# Fitting a nanobody to an archaeal ArsR-type domain

How does a binder grip a surface that is both oily and highly charged? The target is an HTH arsR-type domain-containing protein from Archaea. At this site, an acidic N-terminal tail lies near helices that mix leucine and isoleucine with carboxylates and lysines. A nanobody must cover the hydrocarbon without stranding those charges. All structures and binding outcomes here come from computational prediction, not laboratory measurement.

Target: MEEETNLVKFFGDNPFVRILDSLIDNIGEDYSKKEIQELAGISKASLFSHWAKLEGLNLVKVTRVFGKTKLFTLNTKSQLIKDILKFEARMIEETIPKETISVKA

Starting nanobody: QVQLVESGGGLVQAGGSLRLSCAASGSISSKDTMGWYRQAPGKQRELVAAIYPFDFILYADSVKGRFTISRDNAKNTVYLQMNSLKPGDTAVYYCNLVRRKSGYESNYWGQGTQVTVSS

Computed backbone of the complex, before any changes:
Amino acid sequence: MEEETNLVKFFGDNPFVRILDSLIDNIGEDYSKKEIQELAGISKASLFSHWAKLEGLNLVKVTRVFGKTKLFTLNTKSQLIKDILKFEARMIEETIPKETISVKA
Amino acid sequence: QVQLVESGGGLVQAGGSLRLSCAASGSISSKDTMGWYRQAPGKQRELVAAIYPFDFILYADSVKGRFTISRDNAKNTVYLQMNSLKPGDTAVYYCNLVRRKSGYESNYWGQGTQVTVSS
């Protein structure tokens, strides 16, 4: 069975976290809003309700424009994104099985 | 199935340098994140550096400016150049590969290589 990401485990399974996870899963790639909606598995209404926060916190940035369609990527220059990734790495530390790193004492 | 093999650890004087290597084999994707964690005695394993697709790199604050992570995609190998080593860098260094898919993730770990920094 696949294991939920550390962000979902810690913050819960909600549209905002699903958007972040989808962008982290595909770091370095750019997508339209519709593609991000599909990747995150959320409704169009949910995407719209969270998009202003994503932009306002500088979590996403525009990479390319095709006519009226903008493509977006995770903004890895954002300190908040760097801190989120460091937090996820800290969660990886906490989820390491005891047998792999355990001390018998 | 992913196999990770670290090499390059050893004993070094403070201020010295070491270069760690991690060769990945098996089912490798260009979308995998690779990185280095370390674990000192009595401490939890902690991130040192991670390299994401398209060479986005994240460093722990304690090593920024001293350590450099790099990747050779042709060899599926990730490197950690460690300069200006301090006794506090003494730890077992583990190679890590993270595979993510639709809100799920898998972690793969090497066996670790010991780095000891003498004062």

Residues are numbered sequentially along each chain, not by an antibody scheme. Each step mutates the nanobody and is compared with the parent sequence, the best design so far.

## 1. Y52F/F56T/S102F/Y104H

Problem: Is any binding benefit predicted from Y52F/F56T/S102F/Y104H?

Solution: None; the set is a predicted liability. In CDR2, Phe52 keeps tyrosine's contacts, but Thr56 retains only target Thr76, giving up Ile27 and Leu85. In CDR3, Phe102 loses serine's backbone hydrogen bond to target Asp25, while His104 trades packing on Glu4 for a hydrogen bond to the Glu3 backbone. No single mutation can be blamed.

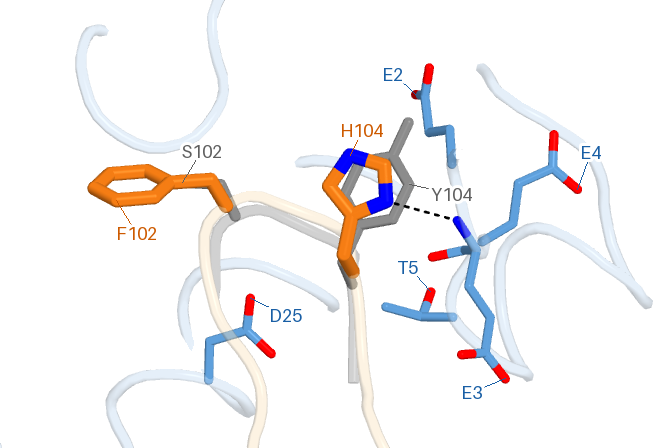
Y104H and S102F near target Glu2, Glu3, Glu4 and Asp25, with old side chains gray, new ones orange and target residues blue. Here and below, any dashes link polar atoms that lie close in one sampled model; the description keeps to bonds found in a majority of the models.

## 2. F56L

Problem: Does F56L reduce the predicted affinity?

Solution: No, it stays about the same, and the parent sequence stands. Leu56 keeps target Thr76 but no longer reaches Ile27 or Leu85. The aromatic ring appears dispensable when another hydrophobe replaces it.

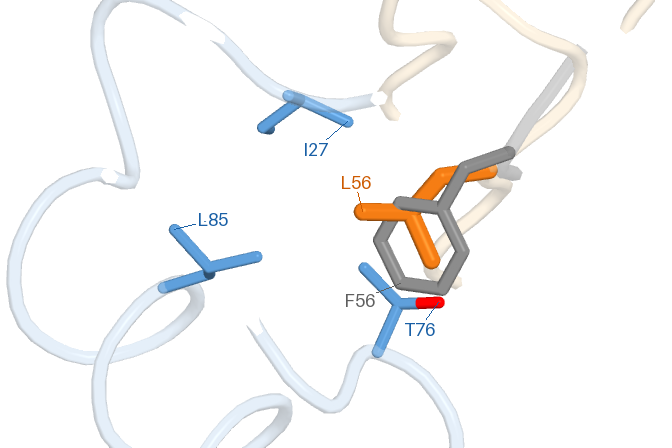
F56L beside target Ile27, Thr76 and Leu85.

## 3. R100M/G103A

Problem: Is predicted binding lost with R100M/G103A?

Solution: Yes, it declines sharply, and no reliable pose emerges. In the parent's CDR3, Arg100 forms a salt bridge with target Glu88, while the Gly103 backbone hydrogen-bonds to target Thr5 and Asp25. Methionine removes the charge and alanine restricts the backbone; either could be responsible.

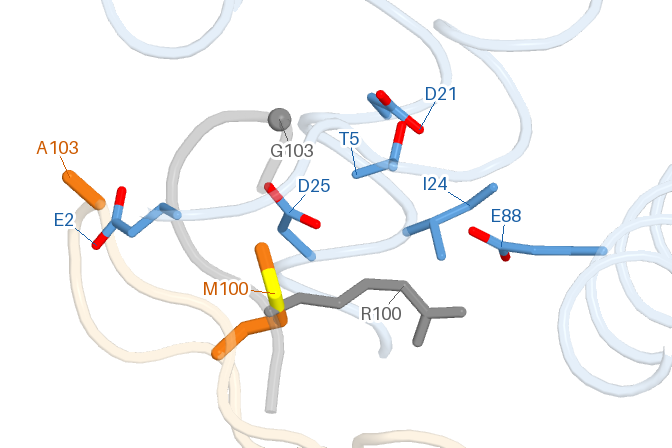
R100M/G103A laid onto the parent's pose, near target Thr5, Ile24, Asp25 and Glu88.

## 4. Y52L/L58Q

Problem: Is Y52L/L58Q predicted to strengthen or weaken binding?

Solution: To weaken it. Leu52 keeps target Leu85 but exchanges Ile27 for Lys86. Further along CDR2, Leu58 lies across target Lys82, Leu85 and Lys86, whereas Gln58 meets only Lys86. Thinner coverage of this surface may contribute.

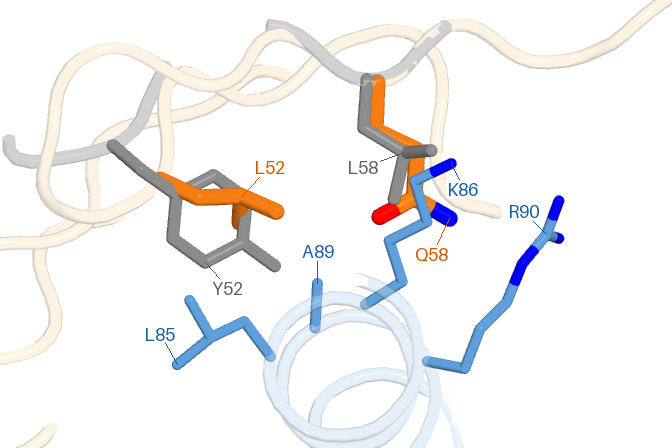
L58Q/Y52L near target Leu85, Lys86, Ala89 and Arg90, with the old binder laid onto the new pose.

## 5. Y52M/F56G

Problem: Does Y52M/F56G hurt modelled binding?

Solution: Yes, it does. Met52 holds target Leu85 but loses Ile27, and Gly56 has no side chain to replace phenylalanine's packing. The nanobody shifts, and its Leu58 leaves target Lys82 and Leu85. Removing both rings this way probably leaves CDR2 poorly supported.

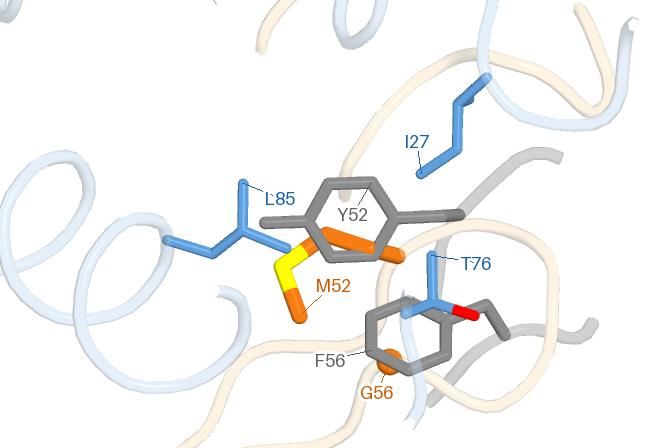
Y52M/F56G near target Ile27, Thr76 and Leu85.

## 6. Y52F/K101R/G103Q/Y104F

Problem: Does Y52F/K101R/G103Q/Y104F offer a predicted benefit?

Solution: No, it is a predicted setback, with no trustworthy pose. Three mutations are conservative: two remove hydroxyls, and one keeps the positive charge that pairs with target Glu2. G103Q adds bulk where the loop backbone meets target Thr5 and Asp25, making it a suspect, though an unproven one.

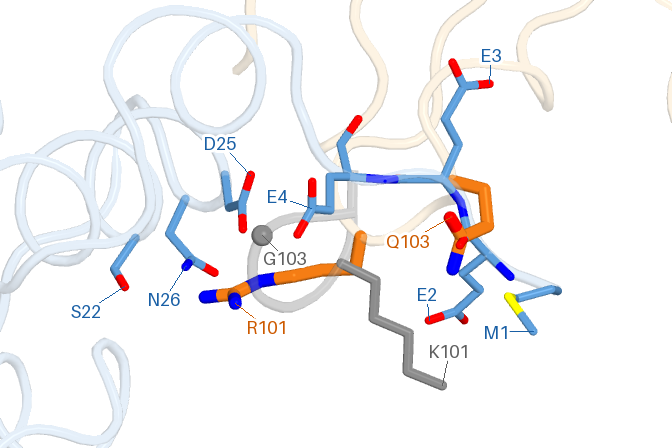
K101R and G103Q laid onto the parent's pose, near target Glu2, Glu3, Asp25 and Asn26.

## 7. Y104L/E105R

Problem: Does Y104L/E105R lower the computed affinity?

Solution: No, it raises it greatly, and this becomes the parent sequence. The nanobody's Glu105 sits close to target Glu88, like charge against like. Arg105 forms a salt bridge there instead and packs against target Ala89. Leu104 rests on target Glu3 and Thr5, where tyrosine covers Glu2 through Glu4. Relieving the repulsion is a plausible explanation, although neither mutation is tested alone.

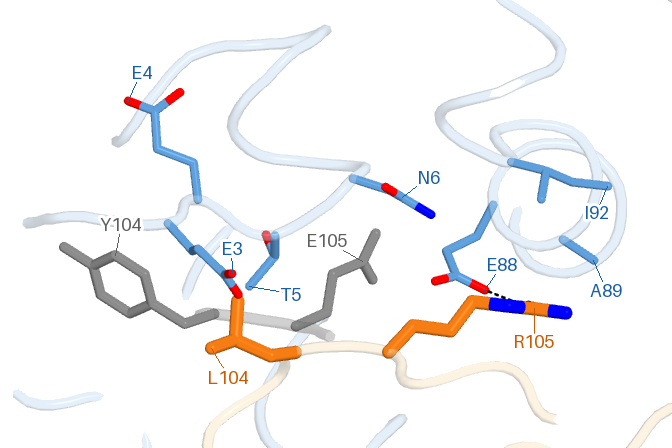
E105R/Y104L near target Glu3, Thr5, Glu88 and Ala89.

## 8. K101G

Problem: Does K101G cost the nanobody predicted binding?

Solution: Yes, a great deal. In this parent, Lys101 has no persistent target contact, and neither does its replacement, so direct contacts do not explain the result. The pose moves, and the nanobody's Gly103 loses its hydrogen bond to target Asp25. Glycine may loosen CDR3, or the charge may matter at a distance.

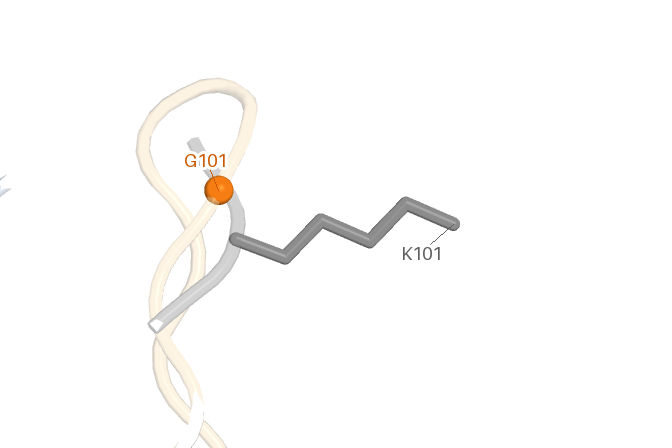
K101G, with no target residue close enough to draw.

## 9. F56S/Y59L

Problem: Should F56S/Y59L strengthen or weaken binding?

Solution: It is predicted to weaken it severely, leaving no dependable pose. The parent's Phe56 covers target Thr76, Lys82 and Leu85, a job for which small, polar serine seems ill suited. Tyr59 hydrogen-bonds to target Lys86 through its backbone, so any harm from Leu59 may be indirect.

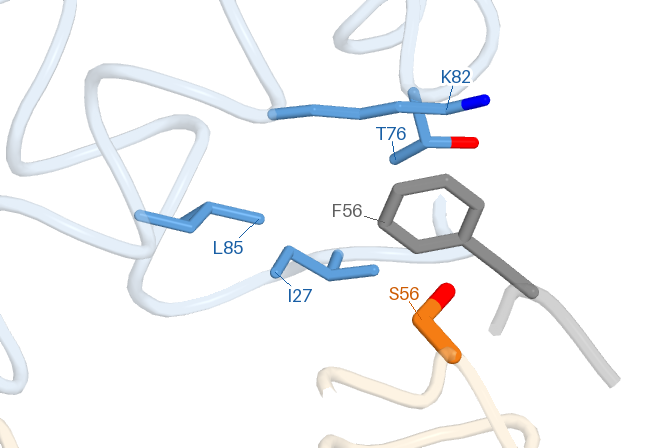
F56S near target Ile27, Thr76, Lys82 and Leu85.

## 10. L58Y

Problem: Is L58Y expected to hurt binding?

Solution: Yes, predicted binding falls. Despite its size, Tyr58 touches only target Lys86, dropping Lys82 and Leu85. The nanobody shifts, taking its Tyr52 off target Ile27 and its Phe56 off target Thr76. The ring may be too bulky for this seat.

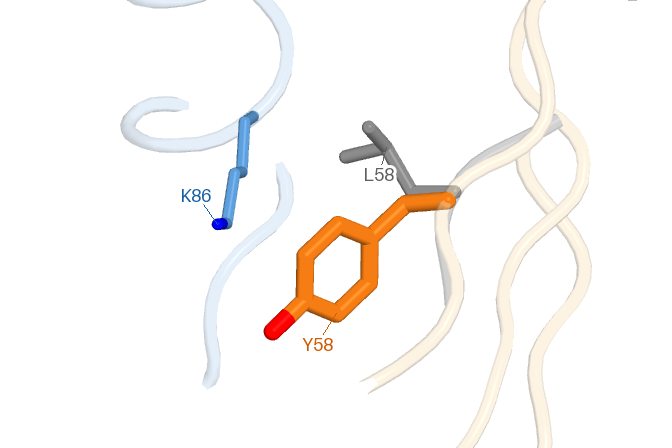
L58Y beside target Lys86, with the old binder laid onto the new pose.

## 11. L58N

Problem: Any predicted gain from L58N?

Solution: None; it is a major liability, and the model finds no convincing pose. Asparagine is about leucine's size, but puts a polar amide where hydrocarbon meets target Leu85 and the stems of Lys82 and Lys86. Matching size is apparently not enough.

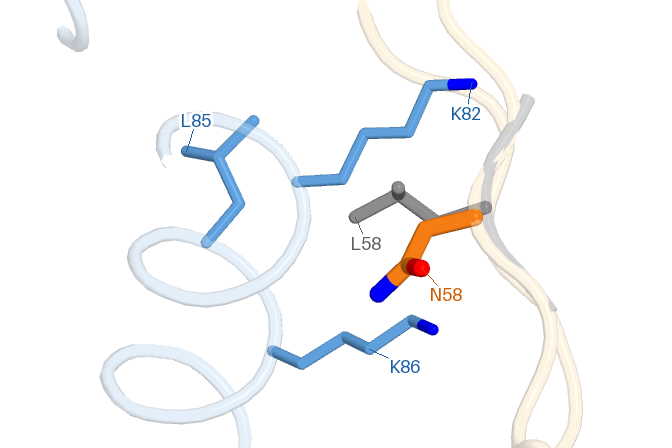
L58N laid onto the parent's pose, near target Lys82, Leu85 and Lys86.

## 12. Y52A

Problem: Does Y52A reduce the modelled affinity?

Solution: No, it raises it, and the mutation joins the parent sequence. Tyr52 packs against target Ile27, which Ala52 only grazes. However, the nanobody resettles: its Arg100 gains salt bridges with target Asp21 and Asp25, and framework Leu47 reaches target Ala89. A much smaller side chain may allow a better overall fit. The earlier phenylalanine, leucine and methionine are bulkier and come with other mutations.

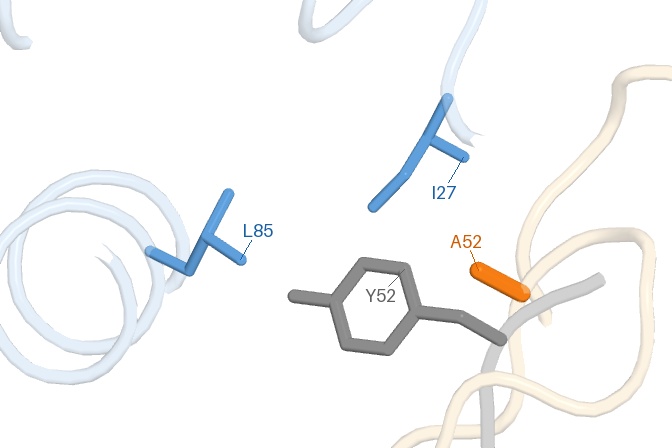
Y52A near target Ile27 and Leu85.

## 13. F54L/G103M/L104R/R105Q

Problem: Is predicted binding lost with F54L/G103M/L104R/R105Q?

Solution: Yes, it drops steeply. Leu54 gives up packing on target Gly28 and Glu29, and Gln105 loses arginine's salt bridges to target Glu3 and Glu88. Arg104 hydrogen-bonds to the target's Glu2 backbone, while Met103 reaches target Arg18, Asp21 and Ala40 but loses glycine's backbone bond to Thr5. The pose shifts, and these new contacts evidently do not compensate.

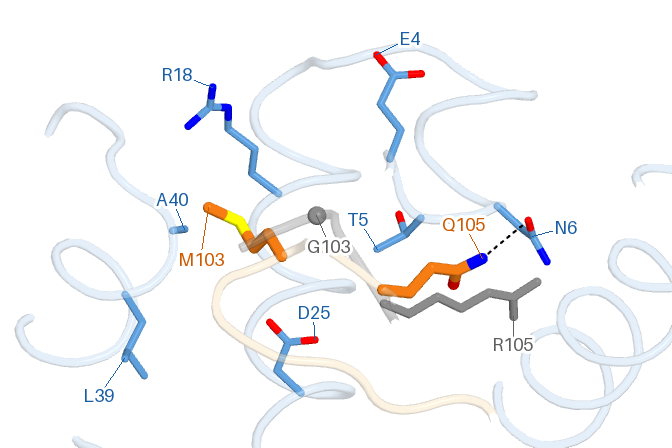
R105Q and G103M near target Thr5, Asn6, Arg18, Asp25 and Ala40.

## 14. F54L/F56L/R105Q/N107Q

Problem: Is F54L/F56L/R105Q/N107Q predicted to tighten or loosen binding?

Solution: To tighten it, and all four mutations are carried forward. In a shifted pose, Leu54 moves onto target Thr76 and Leu85, while Leu56 covers Lys82, Leu85 and Lys86. Gln105 gives up its salt bridges but hydrogen-bonds to target Glu3 and Asn6, without arginine's like-charge approach to target Lys9. Gln107, like asparagine, only brushes the target.

Step 13 shares F54L and R105Q, so its decline may stem from G103M or L104R, or from lacking the other two mutations made here.

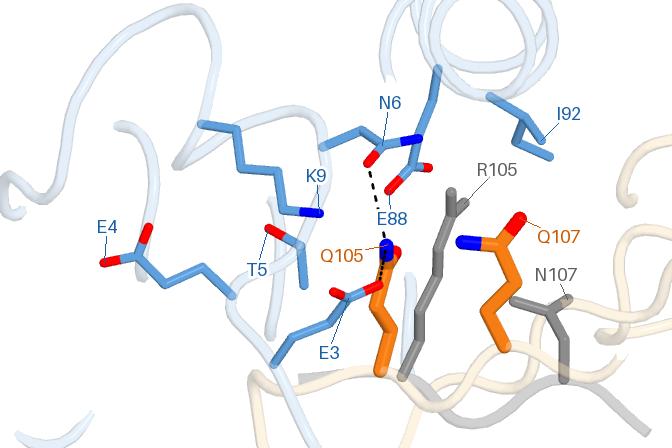
R105Q and N107Q near target Glu3, Asn6, Lys9, Glu88 and Ile92.

## 15. K31R/L58I/R100Y/L104F

Problem: Does K31R/L58I/R100Y/L104F harm computed binding?

Solution: Yes, it does. In CDR1, Arg31 gains a salt bridge with target Glu29. Ile58 keeps leucine's contacts, and Phe104 adds packing on target Glu3. Tyr100, however, merely leans on target Glu88, where arginine forms salt bridges with Asp21, Asp25 and Glu88. Losing that network is the likeliest cause.

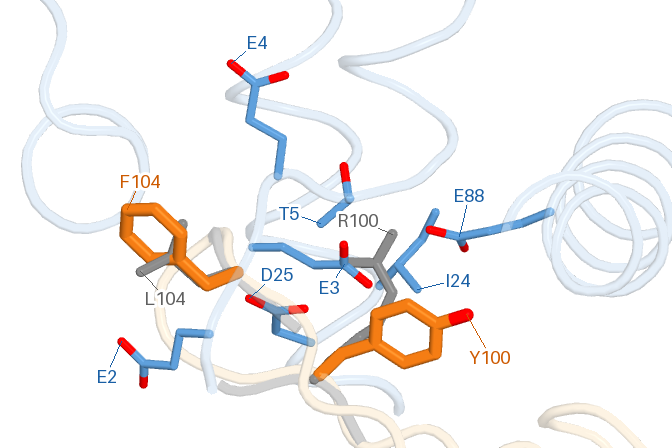
R100Y and L104F near target Glu2, Glu3, Asp25 and Glu88.

## 16. K31R/L58V/K101R/S106T

Problem: Is there a predicted benefit from K31R/L58V/K101R/S106T?

Solution: No benefit, no harm, so the parent sequence stays. Arg31 and Arg101 add salt bridges to target Glu29 and Glu2, respectively. Val58 keeps target Lys86 and Arg90 but loses Ala89, and Thr106 remains peripheral. Exposed salt bridges may add little, since water competes for the charges.

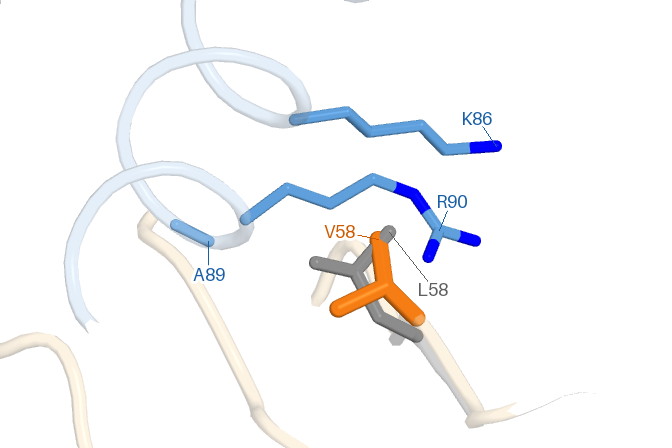
L58V beside target Lys86, Ala89 and Arg90.

## 17. L58E

Problem: Does L58E reduce the predicted affinity?

Solution: No, it leaves it about as is, and the mutation is not kept. Glu58 retains packing on target Lys86 but loses Ala89 and Arg90. Those basic neighbors may make a carboxylate tolerable, though no salt bridge appears. The pose has also changed since asparagine was tried here.

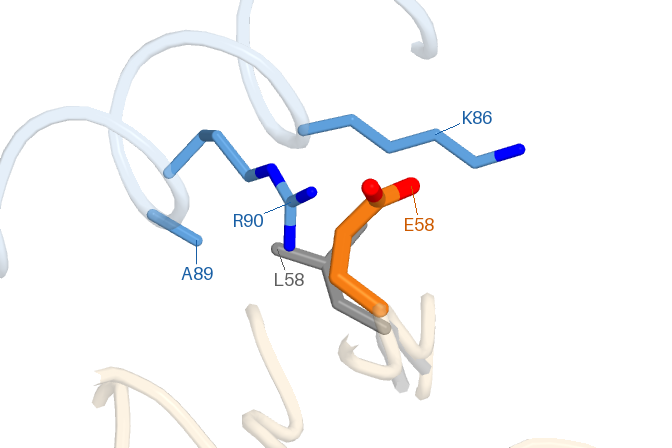
L58E beside target Lys86, Ala89 and Arg90.

## What this target wants

The best design comes from step 14. It carries Y52A/F54L/F56L/Y104L/E105Q/N107Q relative to the start and is predicted to bind far better, with a confidently modelled interface.

Final nanobody: QVQLVESGGGLVQAGGSLRLSCAASGSISSKDTMGWYRQAPGKQRELVAAIAPLDLILYADSVKGRFTISRDNAKNTVYLQMNSLKPGDTAVYYCNLVRRKSGLQSQYWGQGTQVTVSS

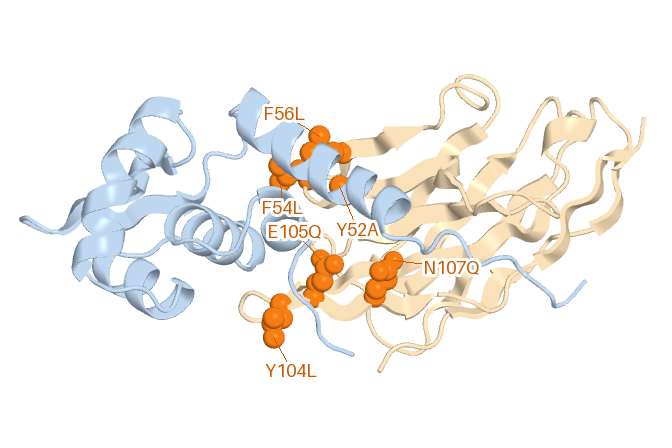
The whole final complex, with the target pale blue, the nanobody pale orange and side chains that differ from the start as orange spheres.

In CDR3, the predictions favor Arg100 among target Asp21, Asp25 and Glu88, and glycine at 103, whose backbone meets Asp25. Every variant replacing either fares worse, though always alongside other mutations. Position 105 appears in improved designs as arginine or glutamine, both avoiding a negative charge near target Glu88. Leucine serves at 104, against the acidic tail.

In CDR2, they favor a small residue at 52 and hydrophobes at 54 and 56, over target Thr76, Leu85 and the adjacent lysine stems. Leucine suits 58, although the final pose tolerates glutamate. The unchanged framework residues Tyr37, Arg45, Leu47 and Trp109 cover the target's Ile92, Glu93 and Ile96 between them.

The predictions disfavor glycine at 101, tyrosine or asparagine at 58, and combinations that put glycine, serine or threonine at 56. Extra salt bridges around the rim bring no clear predicted gain.